Designing a minibinder against a Chloroflexota DUF1801 protein

The chemical problem at this site is how to fit a mixed surface: small nonpolar side chains, prolines and aromatic rings lie among charged residues and loop backbone, whose polar groups need new partners if a binder displaces their water. The target is a DUF1801 domain-containing protein from a Chloroflexota bacterium, and the binder is a 65-residue design with two helices.

Target sequence: MSDPVGEAVGDLAVELAEAIEGVASSLDPRPSRGSSDGATVWSIGGSPIASLFAASASFRVGPEIGAAARNTPDAAASPLGRDWVAFSPPRLDGHALDRLVAWFGAAYRRAR

Starting binder: QSLFTLKAYKKLLRQFKKKAEKLRKKLKKTPKGGDNRERRKRIRAALRQYEKFIESAEKMIKKLQ

This is the structural model for those sequences.
């Protein structure tokens, strides 16, 4: 019974949080995870690179990638500013996961 | 400085309300019964989640005002 809650079926916000942390946990150095004003924030050296509020994720990819990424399905201008892309997929399917991994990776490389 | 400002939460609230409205319209346009039963169930589930997200953003806006 302990595992069904960990699989997070049907709760998109939980699925996104677990997917982002899963990617973070595979990186060295591992981004730190914290809470800030009702959101989860991932950081490198104290510098935020990703955030999640509800089912709206944002990745700090820089203004060039940010501008291009806004033309991608489920992506939009981030409430956090021009150097962030917001991502709010309706489901975390394989394509959504691929985009999440790519954007988190870009944000990570930019900050590292 | 806080990463999420009052302005950021207001923008999130607008975006969540917009998605909820699109889901409401989609549900209205999706016929009841038959092959659409599972599709309508998924739309209703998504709508309930966005209603929770709206509440969450509203709480943060109240807190920061």
């Amino acid at each position: 019974m302990s595992d069904p809650v960990g699989e997070a079926v049907g709760d998109l916000a939980v699925e996104l949080a677990e997917a982002i942390e899963g990617v973070a946990s595979s990186l060295d150095p591992r981004p730190s995870r914290g809470s800030s004003d009702g959101a989860t924030v991932w950081s490198i050296g104290g510098s935020p690179i990703a955030s999640l509020f509800a089912a709206s994720a944002s990745f700090r990819v820089g203004p060039e990638i940010g501008a291009a990424a806004r033309n991608t399905p489920d992506a939009a201008a981030s409430p956090l500013g021009r150097d962030w892309v917001a991502f709010s997929p309706p489901r975390l399917d394989g394509h959504a996961l691929d985009r999440l991994v790519a954007w988190f990776g870009a944000a990570y490389r930019r900050a590292r | 400085q806080s990463l999420f400002t009052l302005k950021a939460y207001k923008k999130l609230l607008r975006q969540f309300k917009k998605k909820a409205e699109k889901l409401r319209k989609k549900l209205k346009k999706t016929p009841k019964g038959g092959d659409n039963r599972e599709r309508r169930k998924r739309i209703r589930a998504a709508l309930r989640q966005y209603e929770k997200f709206i509440e969450s953003a509203e709480k943060m806006i109240k807190k920061l005002q």

All structures and outcomes here are computed predictions, and none has been tested experimentally. Each mutant is made from the current lead and compared with it. Mutations always refer to the binder, and their contact partners belong to the target.

1. F4Y+K11L+F16L is a poorer predicted binder than the starting design. In the binder's N-terminal loop, Tyr4 gains a hydrogen bond to target Ser51 but leaves target Phe53. In helix 1, Leu11 keeps the contact with Pro79, which binder Leu12 loses. Leu16 gives up the packing that Phe16 had against target Phe53, Ala54 and Ser56, plausibly the main cost.

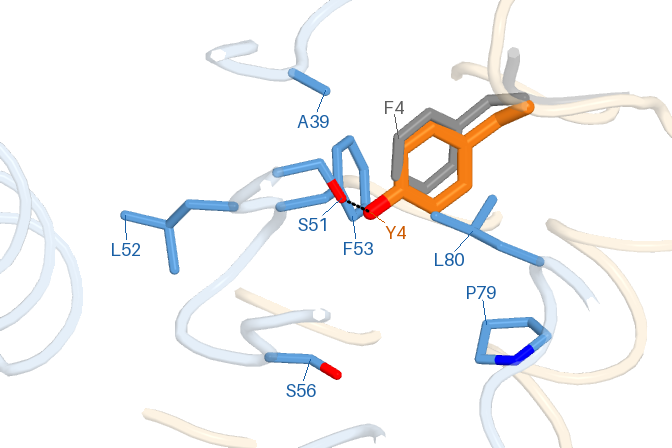
F4Y near target Ala39, Ser51, Phe53 and Leu80, with the old side chain gray, the new one orange and target residues blue. Only one of the repeated predictions is pictured each time, with dashes for its possible hydrogen bonds; only those that persist from model to model count as bonds in the text.

2. F4Y+L12V+A57Y is strongly disfavored by the calculation. In the lead, binder Phe4 and Leu12 both rest on target Phe53, and Ala57 in helix 2 grazes it. Changing side-chain sizes around that ring may spoil the fit, but the mutant cannot be placed reliably enough to tell.

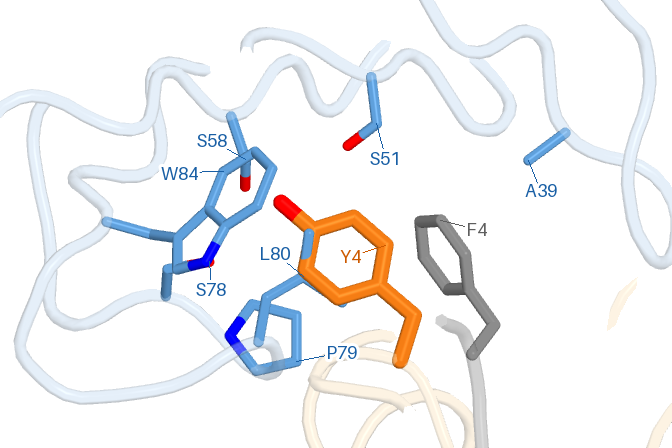
F4Y overlaid on the lead's pose, near target Ala39, Ser51 and Leu80.

3. K11M+A45R outperforms the starting design in silico and becomes the current lead. Lys11 touched only target Pro79, whereas Met11 lies along Ala77, Ser78 and Pro79. A flexible, uncharged side chain probably suits this loop. Position 45 in helix 2 has no lasting contact before or after, though added positive charge could help near an acidic target.

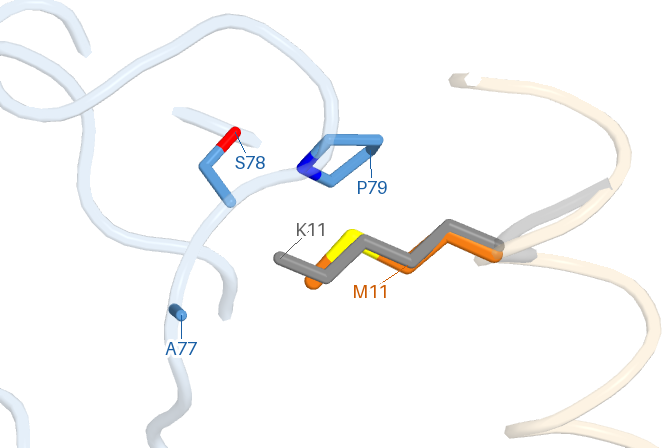
K11M beside target Ala77, Ser78 and Pro79.

4. For M11V+A57S, the predicted effect is strongly negative. The short, branched Val11 reaches only Pro79, losing Ala77 and Ser78. Ser57 just brushes target Phe53, where alanine packed, and binder Ser56 loses that ring too. Both helices appear to sacrifice useful packing.

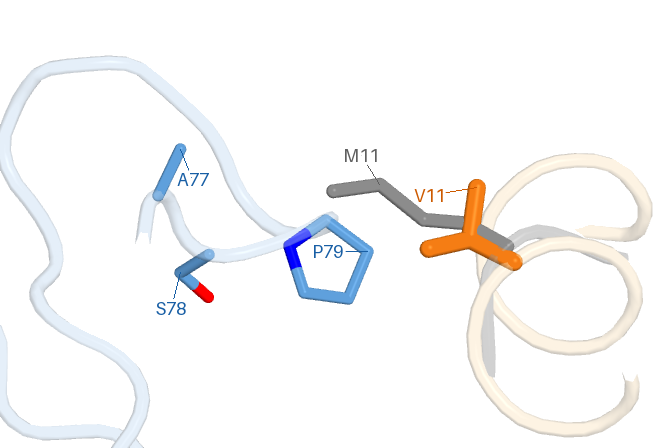
M11V beside target Ala77, Ser78 and Pro79.

5. F4G+A8E+Q49H is predicted to be highly deleterious. Gly4 retains none of the ring's contacts with target Ala39, Ser51, Phe53 and Leu80, and the binder sits differently. Position 8 moves from Pro79 to a salt bridge with Arg109, while position 49 in helix 2 trades hydrogen bonds to the backbone of target Gly10 and Leu12 for contact with Pro73 and Arg99. The new contacts evidently do not compensate.

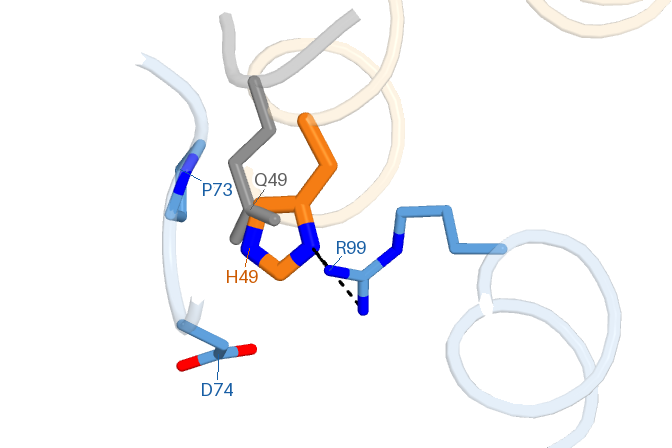
Q49H near target Pro73, Asp74 and Arg99, with the lead overlaid on the mutant's pose.

6. F16R+Q49E+Y50F underperforms badly in silico. Arginine replaces a ring packed against target Phe53, glutamate cannot donate hydrogen bonds to backbone as Gln49 could, and position 50, lightly touching Ala55, loses its hydroxyl. No dependable binding mode emerges, so these are only possible causes.

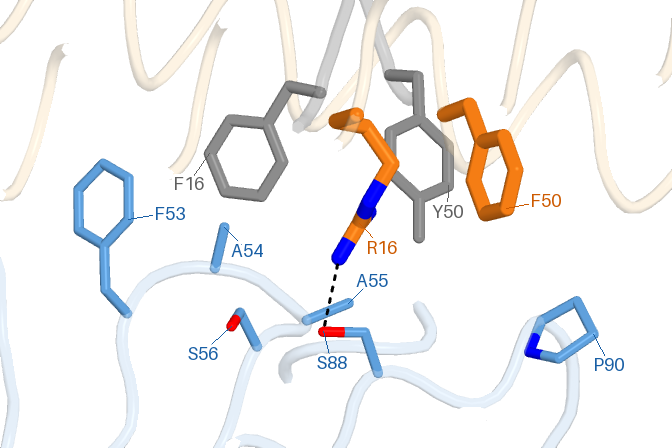
F16R and Y50F with target Phe53, Ala55, Ser88 and Pro90.

7. A8W+Y9K+Q49K is a much poorer predicted binder. The lead has little Ala8 against Pro79, Tyr9 on target Phe53 and bonded to the Asp37 backbone, and Gln49 bonded to backbone as well. Extra bulk and charge could disrupt any of these, but the mutant's placement is too uncertain to show which.

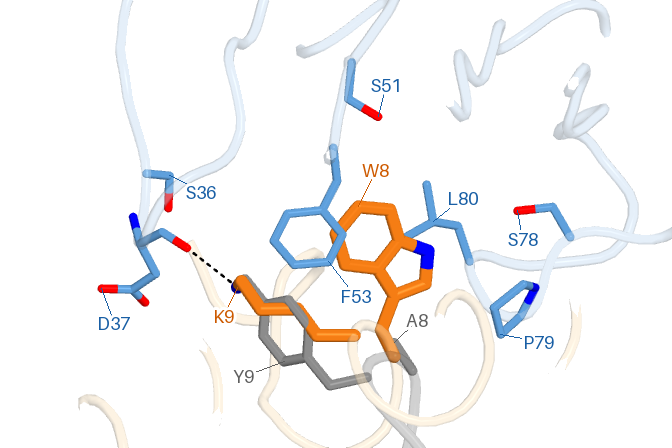
Y9K and A8W with target Asp37, Phe53 and Pro79.

8. L3F+F53M is predicted to be neutral and is not kept. In the binder's loop, Phe3 retains Val41, Pro48 and Leu80, exchanges Trp84 for Ser51, and bonds through its backbone to Ser36. Met53 in helix 2 keeps Ala54 and Ala55 while swapping Ala13 for target Ser56. Elsewhere, binder Gln15 gains a hydrogen bond and Ser2 loses one, among other shifts that seem to cancel.

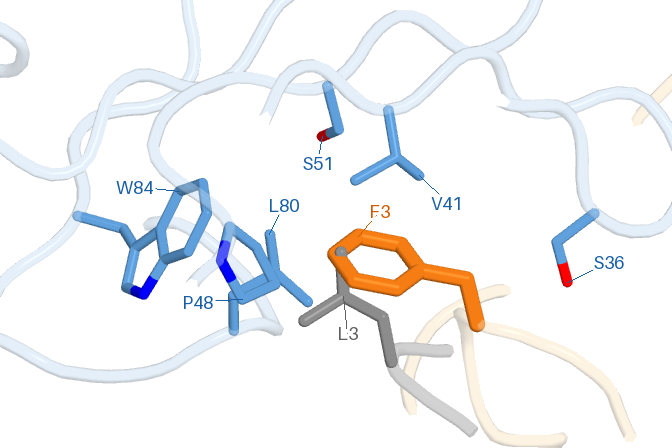
L3F among target Ser36, Val41, Pro48, Leu80 and Trp84.

9. The calculation heavily disfavors F4K+L12M+K19R. Lys4 puts a charge where phenylalanine met a largely nonpolar patch, a likely penalty. However, the packing of binder Leu12 and the hydrogen bond from Lys19 to the Ser88 backbone are also at stake, and there is no trustworthy complex to inspect.

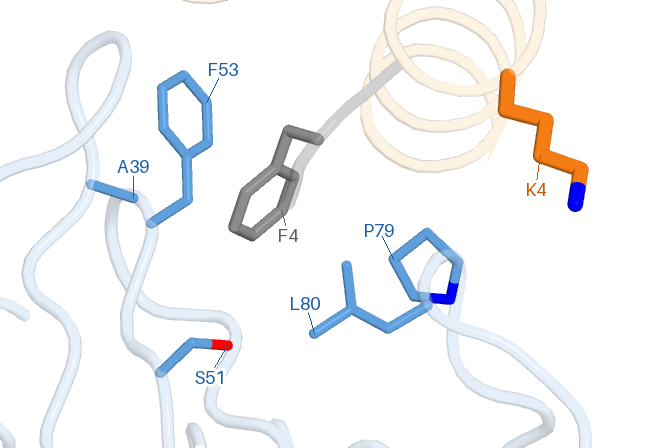
F4K overlaid on the lead's pose, near target Ala39, Phe53 and Leu80.

10. L3F+L12H+F53S is a better predicted binder, and all three mutations carry forward. Phe3 repeats its contacts from mutant 8, and His12 packs against target Phe53 and Pro79 as leucine did. Ser53 replaces packing on target alanines with a hydrogen bond to the Ala55 backbone. Binder Phe16 also gains Ala55, Gln15 bonds to the Ala77 backbone, and Lys19 forms a salt bridge with Asp74. Since mutant 8 was neutral, His12 or Ser53 may make the difference, perhaps by letting the helices settle closer.

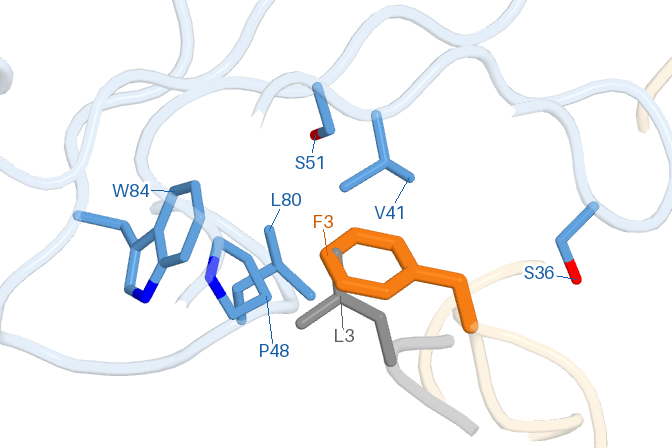
L3F with target Ser36, Val41, Pro48, Ser51 and Leu80.

11. F3V+A8Q+Q49N leaves the prediction essentially unchanged, so the lead stands. Val3 withdraws from the patch around Val41, Pro48 and Leu80 to touch Ser36 and Ala39. Gln8 bonds to the Pro79 backbone, and Asn49 adds Gly10 packing and an Asp11 backbone bond to the existing hold on target Leu12. Polar gains may offset the lost hydrophobic contact.

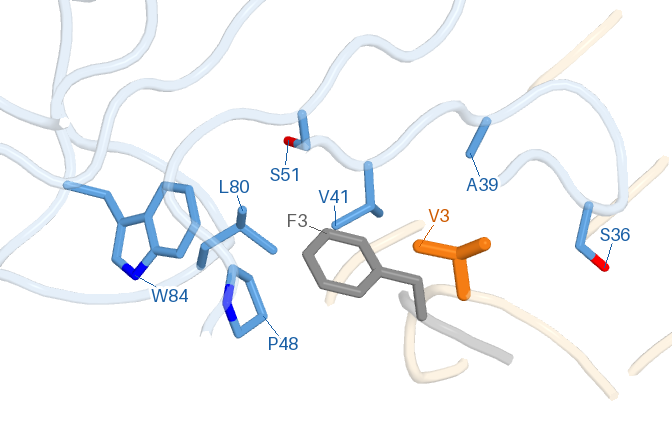
F3V with target Ser36, Ala39, Val41 and Leu80.

12. Q49R+K63Y has a negative predicted effect. Arg49 forms a salt bridge with Glu15 and bonds to the Gly10 and Pro90 backbone, but loses the hydrogen bond to target Leu12. Near the end of helix 2, Tyr63 hardly reaches Asp37, with which lysine formed a salt bridge. Either loss could outweigh the gains.

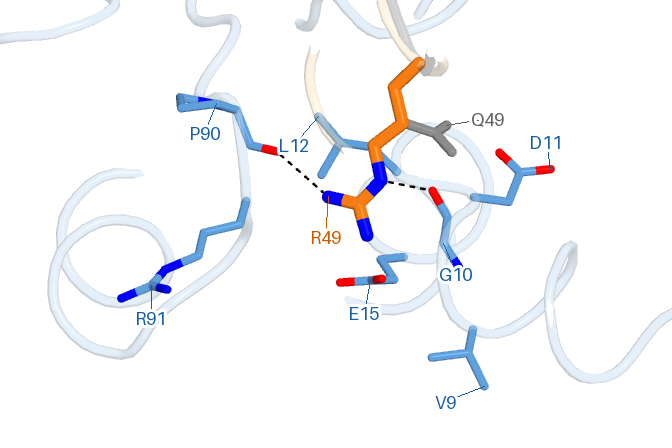
Q49R near target Gly10, Leu12, Glu15 and Pro90.

13. F3W+Q49N+E58K is favored by the calculation and becomes the current lead. Trp3 keeps Pro48 and Leu80 and extends to Arg60 and Trp84, while binder Phe4 leaves target Phe53 and takes over Ser36 and Val41. Asn49 repeats its contacts from mutant 11, and position 58 stays off the interface. The broad indole is an attractive explanation, although no mutant isolates it.

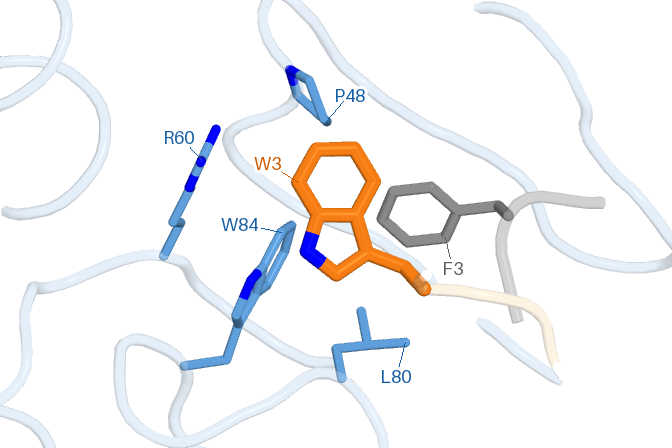
F3W with target Pro48, Arg60, Leu80 and Trp84, with the parent binder overlaid on the mutant's pose.

14. Y50F+M60Q performs about as well as the lead in silico and is not adopted. Phe50 still packs against Ala55 and Pro90 but lacks tyrosine's hydrogen bonds to Ser88 and Pro89. Further along helix 2, Gln60 stays on target Phe53 and replaces packing against Asp37 with a bond to its backbone. The changes may balance, or each may matter little.

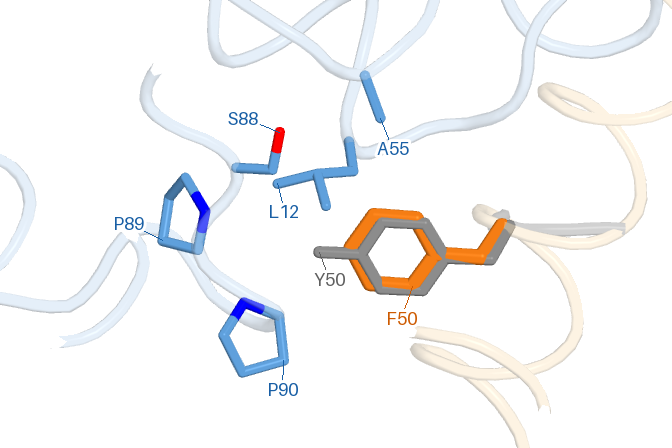
Y50F beside target Ala55, Ser88, Pro89 and Pro90.

15. F4L+F16I+S53A is predicted to be severely deleterious. It removes the Phe4 ring from the Val41 patch, the Phe16 ring from target residues 53 to 56, and the hydroxyl available to the Ala55 backbone. The resulting complex is too uncertain to read, but hydrophobicity alone seems insufficient here.

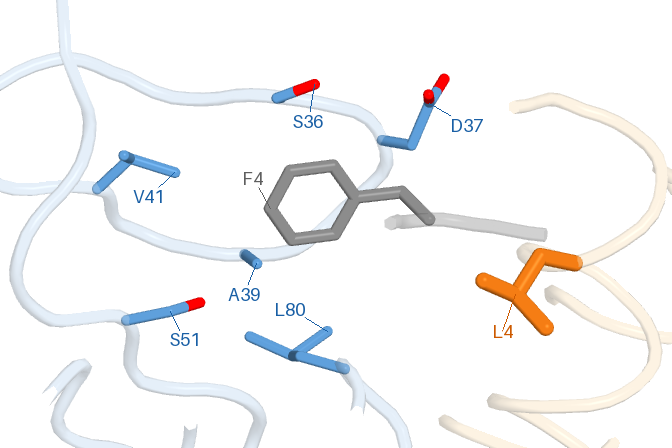
F4L overlaid on the lead's pose, near target Ser36, Ala39, Val41 and Leu80.

16. F4N+K52D underperforms the current lead in silico. Small, polar Asn4 loses Ser36, Ala39, Val41 and Leu80, and neighboring Trp3 slips off Arg60 and Trp84. In helix 2, Asp52 keeps the Val9 contact and adds a bond to the Gly10 backbone. This suggests that Phe4 both packs and helps position Trp3.

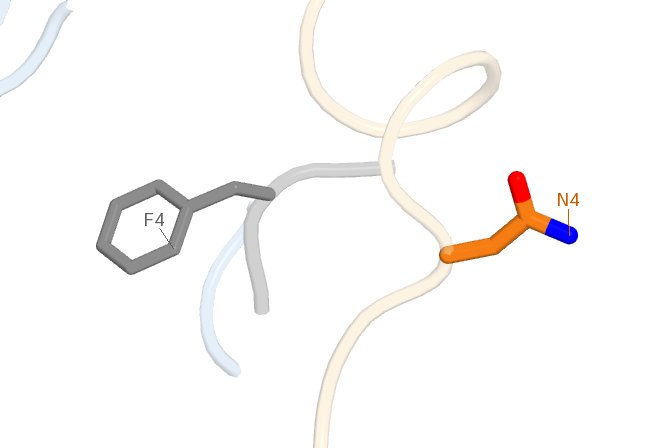
F4N, with the lead overlaid on the mutant's pose.

The best design overall is mutant 13, a far better predicted binder than the start, with a confidently modelled interface. It carries L3W+K11M+L12H+A45R+Q49N+F53S+E58K.

Final binder: QSWFTLKAYKMHLRQFKKKAEKLRKKLKKTPKGGDNRERRKRIRRALRNYEKSIESAKKMIKKLQ

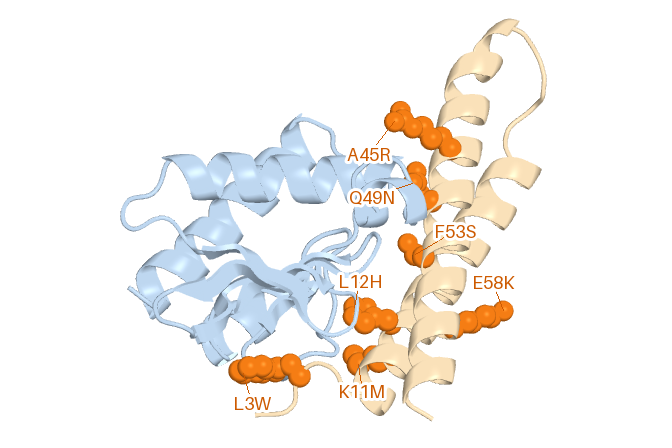
The final complex, with the target pale blue, the binder pale orange and side chains that differ from the start as orange spheres.

For this target, the predictions favor aromatic packing bordered by hydrogen bonds to backbone, bearing in mind that every mutation was tested in combination. The binder's loop does best with Trp3 against Pro48, Arg60, Leu80 and Trp84, and Phe4 against Ala39 and Val41. Helix 1 benefits from a long, uncharged Met11 along the Pro79 loop and Phe16 across target residues 53 to 56. Binder Tyr9, His12, Ala57 and Met60 help surround target Phe53.

On helix 2, the predictions favor compact, neutral polar side chains: Asn49 for the backbone of target Asp11 and Leu12, and Ser53 for that of Ala55. In the final model, binder Lys19 pairs with Asp74, and Arg45 with Asp11 and Glu15. The changes to avoid are those that recur in disfavored mutants: replacing Phe4 or Phe16, even with another hydrophobic residue, putting a charged side chain at position 49, and making Ala57 larger or more polar.